Interviewer: The target is an ACB domain-containing protein from a viral metagenome. Its site combines several helices with a phenylalanine-rich loop.

Target sequence: MSTDINVIFNQAANDASKLVGKVNDDALLQVYGLYKQATVGDNNTEKPSFFNFKASKKWEAWDSLKGMSKLLAQGQYIKVIKDLIAKNNL

Starting antibody Fv: VH: EVQLVESGGALVQPGRSLRLSCAASGFTIDGVVMHWVRQAPGKGLEWVSGINMILGKTGYADSVKGRFTISRDNAKNSLYLQVNSLRAEDTALYYCVKDQSSYSSIFTKEEYNYYWGQGTLVTVSS VL: DIVMTQFPLSLPVTPGEPASISCRSSQSLLNSDGDNSLDWYLQKPGQSPQLLIYLVSNLESGVPDRFSGSGSGTDFTLKISRVEAEDVGVYYCMQLFKLLTFGQGTRLEIK

Folding the sequences together gives this model.
Amino acid sequence: MSTDINVIFNQAANDASKLVGKVNDDALLQVYGLYKQATVGDNNTEKPSFFNFKASKKWEAWDSLKGMSKLLAQGQYIKVIKDLIAKNNL
Amino acid sequence: EVQLVESGGALVQPGRSLRLSCAASGFTIDGVVMHWVRQAPGKGLEWVSGINMILGKTGYADSVKGRFTISRDNAKNSLYLQVNSLRAEDTALYYCVKDQSSYSSIFTKEEYNYYWGQGTLVTVSS
Amino acid sequence: DIVMTQFPLSLPVTPGEPASISCRSSQSLLNSDGDNSLDWYLQKPGQSPQLLIYLVSNLESGVPDRFSGSGSGTDFTLKISRVEAEDVGVYYCMQLFKLLTFGQGTRLEIK
């Protein structure tokens, strides 16, 4: 089995699609924010309109992680995905 | 079934005020985004105001800012638009609009469910 | 505010022919989640507006597949592959990136 964190991260990202419809939105927002922090880094984008509910919530989930390194975000993403899959027998 | 019923439109003189109401049923307004959109006779759609009920944040088009106030009464499940200092150019059919938030999932690309009322007519004439 | 500009404003079409409506925004509508916050509405004569297409290219339930949407950033297009009599009305693009604004509308008529 590969020990490359990038391979493990990509496997977790593929598994994340299994969570949609199976876990609550707070968990999915955490997963989304960690994914963006891990792949892009700090959020430097314009905040969407507060009328755009879905985009605004996603943006906030990512923005709350500003300052977290990409490597740390990858590790936390992997852990959160594995924990959610295990808790929901997926 | 989602229903939106607007009321309060009238024929009024310039400079007068009205309160427009929108009674909502089939959902609770306290968790959604709602808007007022108007359409002058023979003209296009113009967004007037919106409110995010979760955050309590409001927005206004420049043409009405300072004159119109959007508000709600959660106990009556109703949306309001106080329209002050009315001008001839405010003559329009005013629609109450429920935005997409009736779907609970942020991460599904499900159909957006916009619901429009039938409108209440405001006529400003001297 | 974001200005939405539609072309053409009037579109007479022979039944069975294709139609295309353009919408340009004064700034990008691309959100950080990769979606563009642009919707298309149709207002048929004497009716309230109805949603046709959301997030550029997703058809609302019950909308025929002869309708399609495309574009990104500032330039968006609604297409009808074969116009039918029931398609008559005014088409609006609408942005939800920053507050809300509609285009001026495109009146589609059968000639």

Designer: Structures and outcomes here are all computed, and no binding has been measured. Numbering runs sequentially along each chain, and antibody residues are marked heavy or light.

Interviewer: The first round puts phenylalanine in place of heavy Ile51, and valine in place of heavy Ile54 and Thr58. What happens?

Designer: Heavy Ile54 rests against target Phe53, while the others graze the loop. The ranking holds level, so the start remains the current lead. The shorter heavy Val54 hardly reaches Phe53, at no evident net cost.

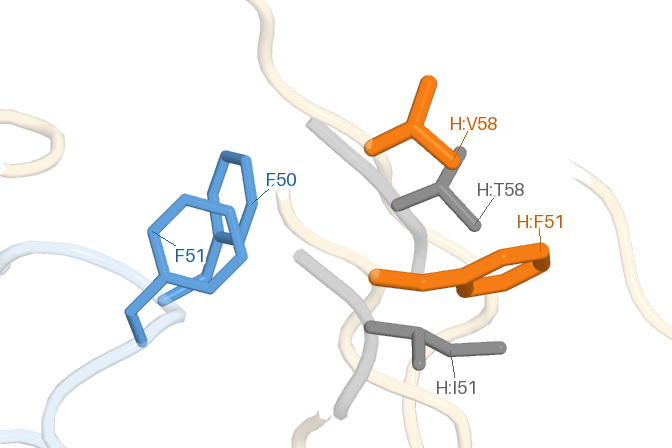
Valine in place of heavy Thr58 and phenylalanine in place of heavy Ile51, old side chains gray and new orange, with target Phe50 and Phe51 blue. Dashes in these pictures mark polar contacts in a single prediction; the text counts only contacts that most of the models share.

Interviewer: And tryptophan in place of heavy Val33, histidine in place of light Ser32, and tyrosine in place of light Lys98?

Designer: The valine touches target Phe51, the serine meets target Lys36, Thr45 and Trp62, and the lysine skims the loop. This ranks far worse. No reliable pose emerges, so contacts cannot explain why.

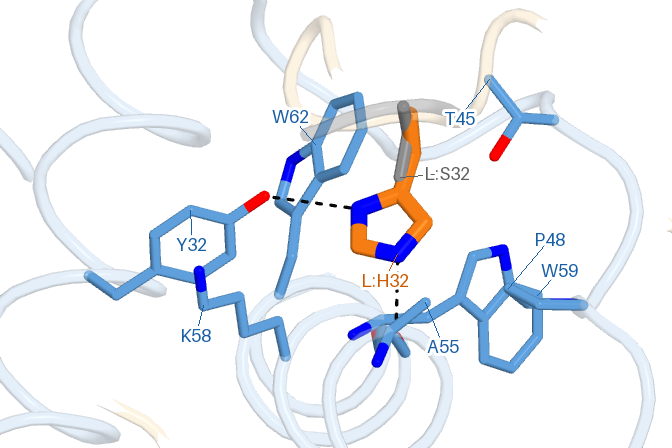
Histidine in place of light Ser32, near target Thr45 and Trp62.

Interviewer: What about aspartate in place of heavy Glu111, glutamine in place of light Ser32, and asparagine in place of light Leu96?

Designer: The glutamate has no steady partner, the serine sits as before, and the leucine touches target Asn52. The design ranks far better and becomes the current lead. Light Gln32 additionally reaches target Trp59 and hydrogen-bonds to the target Ala55 backbone. Light Asn96 hydrogen-bonds to target Asn52, and light Asp33 gains a salt bridge to target Lys36. Better polar pairing probably helps, though no edit is isolated.

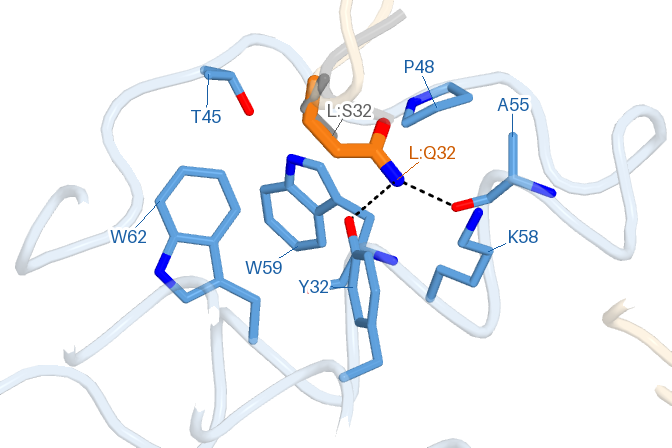
Glutamine in place of light Ser32, near target Ala55 and Trp59.

Interviewer: Next, phenylalanine in place of heavy Ser101, histidine in place of heavy Phe107, and arginine in place of light Phe97?

Designer: The serine grazes target Phe53. Heavy Phe107 nestles against target Leu28, Leu29, Tyr32 and Lys58, and light Phe97 against target Glu46 and Pro48. Predicted binding weakens sharply. Heavy Phe101 gains packing, but both original aromatic contacts largely vanish, suggesting those patches need hydrophobic partners.

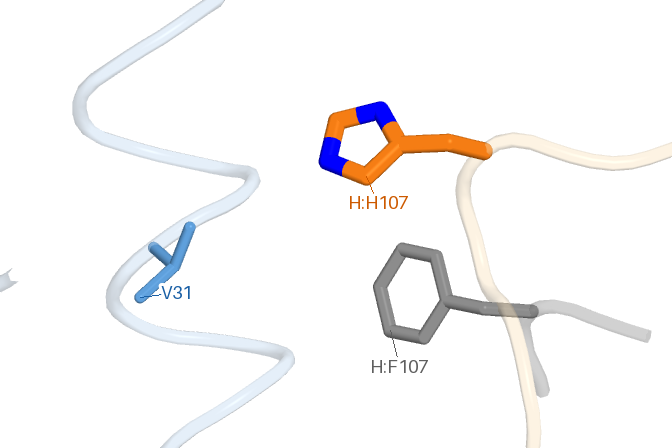
Histidine in place of heavy Phe107, near target Val31, with the old binder overlaid on the new pose.

Interviewer: How about leucine in place of heavy Gln100, glutamate in place of heavy Asp111, and serine in place of light Gln32?

Designer: Both glutamines hydrogen-bond to target backbone, the heavy one at Phe53 and Lys54, and the aspartate brushes target Lys54. It ranks far worse. Leucine's side chain cannot hydrogen-bond, and serine falls short of target Ala55 and Trp59, so both plausibly contribute.

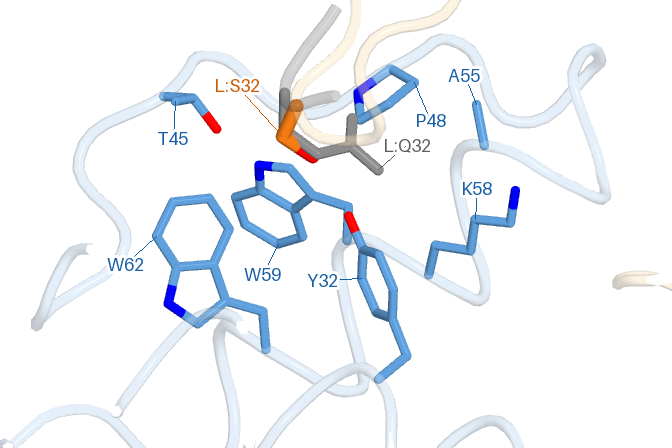
Serine in place of light Gln32, near target Ala55 and Trp59.

Interviewer: And isoleucine in place of heavy Val33, which touches target Phe51?

Designer: That ranks better and is carried forward. Isoleucine keeps target Phe51 and adds Phe53, so its extra carbon probably fills hydrophobic space beside the rings.

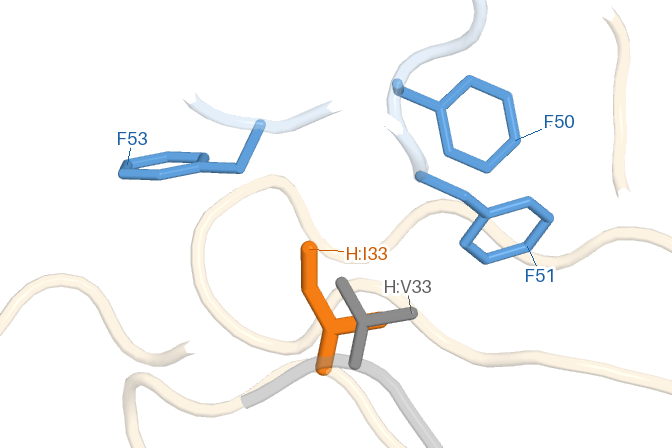
Isoleucine in place of heavy Val33, near target Phe51 and Phe53.

Interviewer: Now asparagine in place of heavy Gly50, alanine in place of heavy Ile51, and leucine in place of heavy Ile54?

Designer: The first two skim target Phe51, and the third contacts target Phe53. The combination is predicted to weaken binding. Heavy Asn50 meets Phe51, but heavy His35 and Trp47 lose it, and heavy Leu54 disengages. Added bulk may displace that ring.

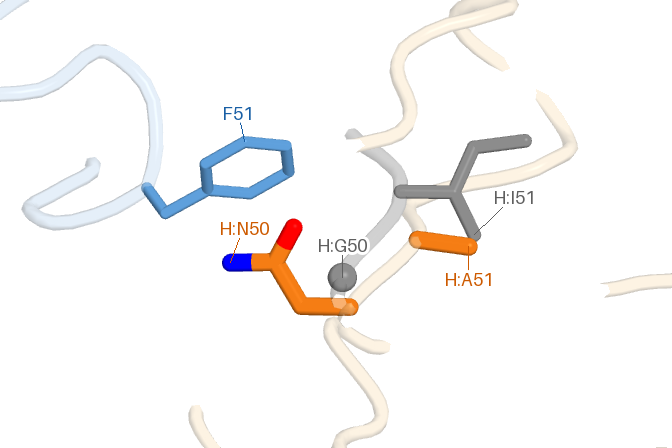
Asparagine in place of heavy Gly50 and alanine in place of heavy Ile51, near target Phe51.

Interviewer: What of serine in place of heavy Thr108, methionine in place of light Gln32, and aspartate in place of light Leu99?

Designer: On the target, the threonine's backbone bonds to Lys54, the glutamine bonds to Ala55, and the leucine touches Phe51. The ranking is far worse. Serine keeps its bond, methionine loses the one to Ala55, and aspartate scarcely reaches Phe51. A charge probably suits that greasy ring poorly.

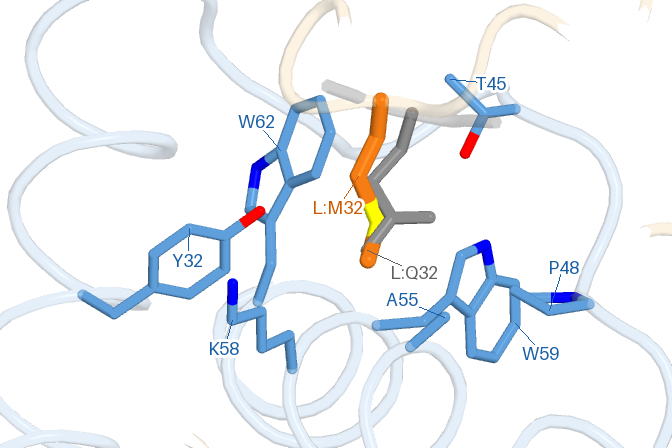
Methionine in place of light Gln32, near target Ala55 and Lys58.

Interviewer: Suppose methionine in place of light Gln32 comes with leucine in place of heavy Asn52 and glycine in place of heavy Ser102?

Designer: The glutamine and asparagine bond to target backbone at Ala55 and Phe50, and the serine grazes target Phe53. This ranks worse. Methionine and leucine pack more widely, but apparently not enough to repay those lost bonds.

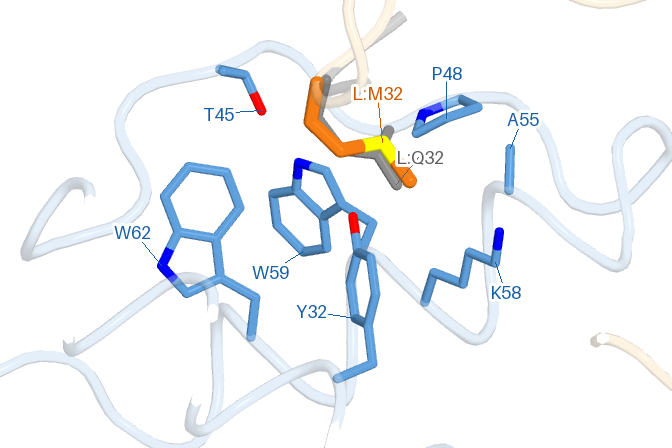
Methionine in place of light Gln32, near target Trp59 and Trp62.

Interviewer: And threonine in place of heavy Gly31, which has no lasting target contact?

Designer: The ranking is essentially unchanged, and the edit isn't kept. Threonine finds no partner either, which likely explains it.

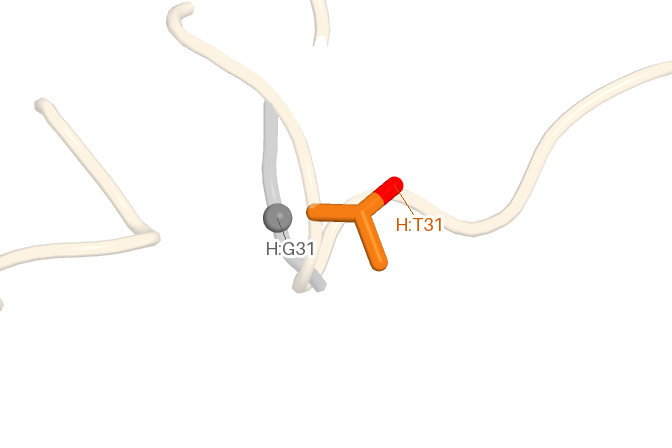
Threonine in place of heavy Gly31, with no target residue close enough to draw.

Interviewer: Then valine in place of heavy Ile29, phenylalanine in place of light Gln32, and leucine in place of light Lys98?

Designer: The isoleucine lacks steady contact, the glutamine bonds to target Ala55, and the lysine brushes target Glu46 and Ser49. Binding is predicted to weaken. The ring adds packing against target Pro48 and Lys58 but loses the Ala55 bond, and light Asp33 loses its bridge to target Lys36. Again, packing seems a poor substitute for polar pairing.

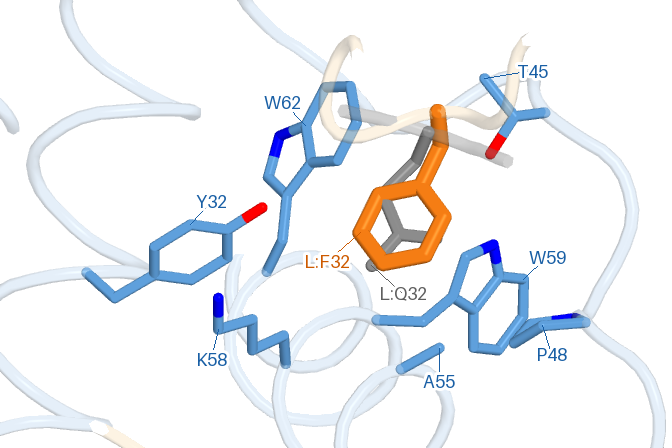
Phenylalanine in place of light Gln32, near target Pro48 and Ala55.

Interviewer: What about aspartate in place of heavy Ser101, which grazes target Phe53?

Designer: It ranks about the same, so the current lead stays. Aspartate makes no stable contact, suggesting a peripheral position.

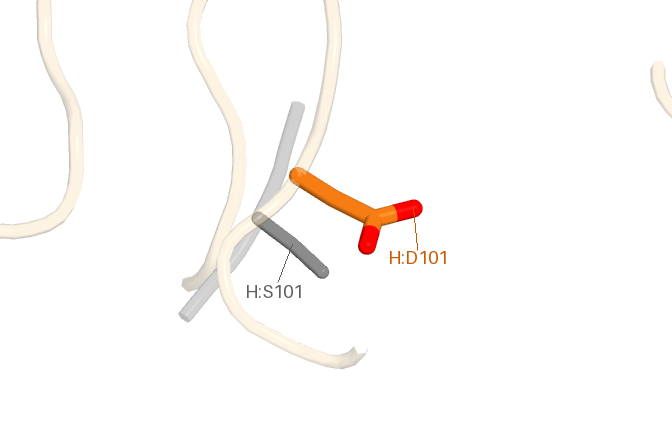
Aspartate in place of heavy Ser101, with no target residue close enough to draw.

Interviewer: Next, aspartate in place of light Asn31, alanine in place of light Val56, and isoleucine in place of light Leu100?

Designer: The asparagine skims target Ala55, the valine has no steady partner, and the leucine touches target Phe51. Together the edits are predicted to strengthen binding, and they join the current lead. Light Asp31 settles against Ala55, light Ile100 keeps Phe51, and heavy Ser104, Thr108 and Tyr112 gain contacts with target Lys54. The interface may shift subtly, but which edit matters is unclear.

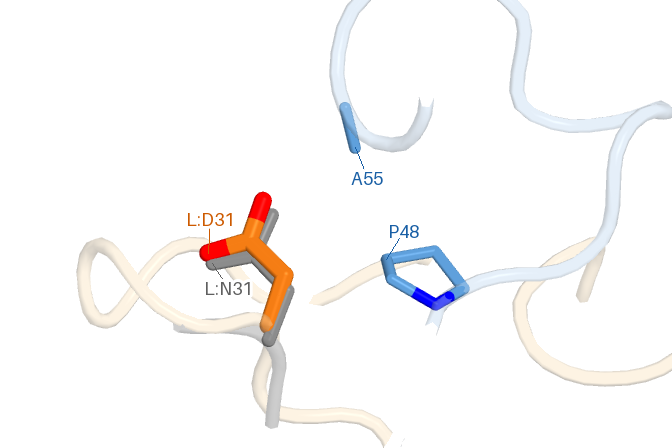
Aspartate in place of light Asn31, near target Pro48 and Ala55.

Interviewer: And leucine in place of heavy Gly50, valine in place of heavy Leu55, and histidine in place of heavy Tyr112?

Designer: The first two brush target Phe51 and Phe50 respectively, and the tyrosine lies against target Lys54. That ranks far worse. Heavy Leu50 contacts Phe51 while heavy Ile33 and His35 lose it, and heavy His112 lets go of Lys54. Crowding at heavy position 50 is again a plausible cause.

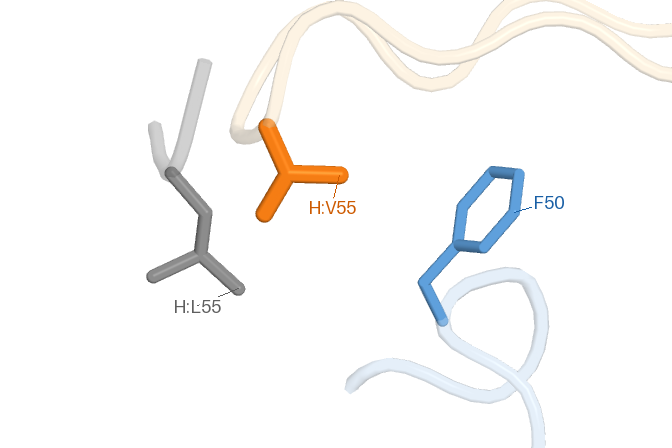
Valine in place of heavy Leu55, near target Phe50.

Interviewer: How about serine in place of light Gln32, leucine in place of light Asn96, and tryptophan in place of light Phe97?

Designer: The glutamine's partners include target Tyr32, Ala55 and Trp59, the asparagine bonds to target Asn52, and the phenylalanine covers target Glu46 and Pro48. Predicted binding falls steeply. Serine retains only its backbone bond to target Lys36, leucine packs without hydrogen-bonding, and tryptophan loses Glu46. These losses probably add up.

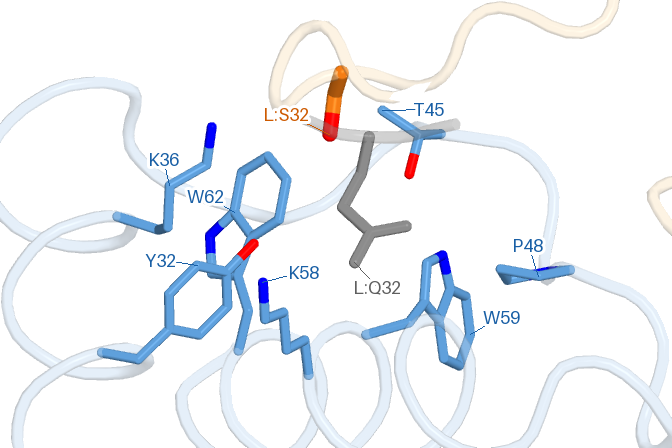
Serine in place of light Gln32, near target Tyr32 and Lys36.

Interviewer: Which design is best overall?

Designer: The current lead, carrying heavy Ile33 and Asp111 with light Asp31, Gln32, Ala56, Asn96 and Ile100. It ranks far better than the start, and its interface is confidently predicted.

Final sequence: VH: EVQLVESGGALVQPGRSLRLSCAASGFTIDGVIMHWVRQAPGKGLEWVSGINMILGKTGYADSVKGRFTISRDNAKNSLYLQVNSLRAEDTALYYCVKDQSSYSSIFTKEDYNYYWGQGTLVTVSS VL: DIVMTQFPLSLPVTPGEPASISCRSSQSLLDQDGDNSLDWYLQKPGQSPQLLIYLASNLESGVPDRFSGSGSGTDFTLKISRVEAEDVGVYYCMQNFKLITFGQGTRLEIK

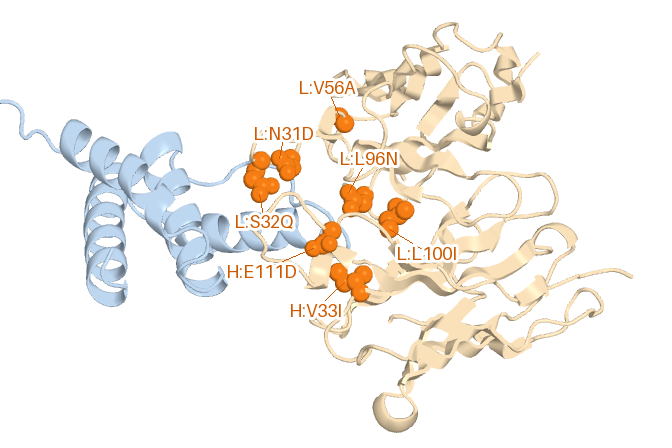
The final complex, target pale blue and binder pale orange, with side chains changed from the start as orange spheres.

Interviewer: So what does this target want?

Designer: The predictions favor a snug, largely hydrophobic cradle for target Phe51 and Phe53, built from heavy Ile33, His35 and Trp47 and light Leu99 and Ile100. They also favor heavy Ile106 and Phe107 against the helices, and light Phe97 over target Pro48.

Elsewhere they favor polar partners: glutamine at light 32 reaching the target Ala55 backbone, asparagine at light 96 for target Asn52, aspartate at light 33 for target Lys36 and Lys58, and hydrogen bonds from the third heavy loop to target Lys54.

They argue against enlarging heavy Gly50, putting charge at light 99, replacing the contacting phenylalanines with polar residues, or trading hydrogen bonds for bulk. Most of this is inferred from grouped edits, and only heavy Ile33 shows a predicted gain on its own.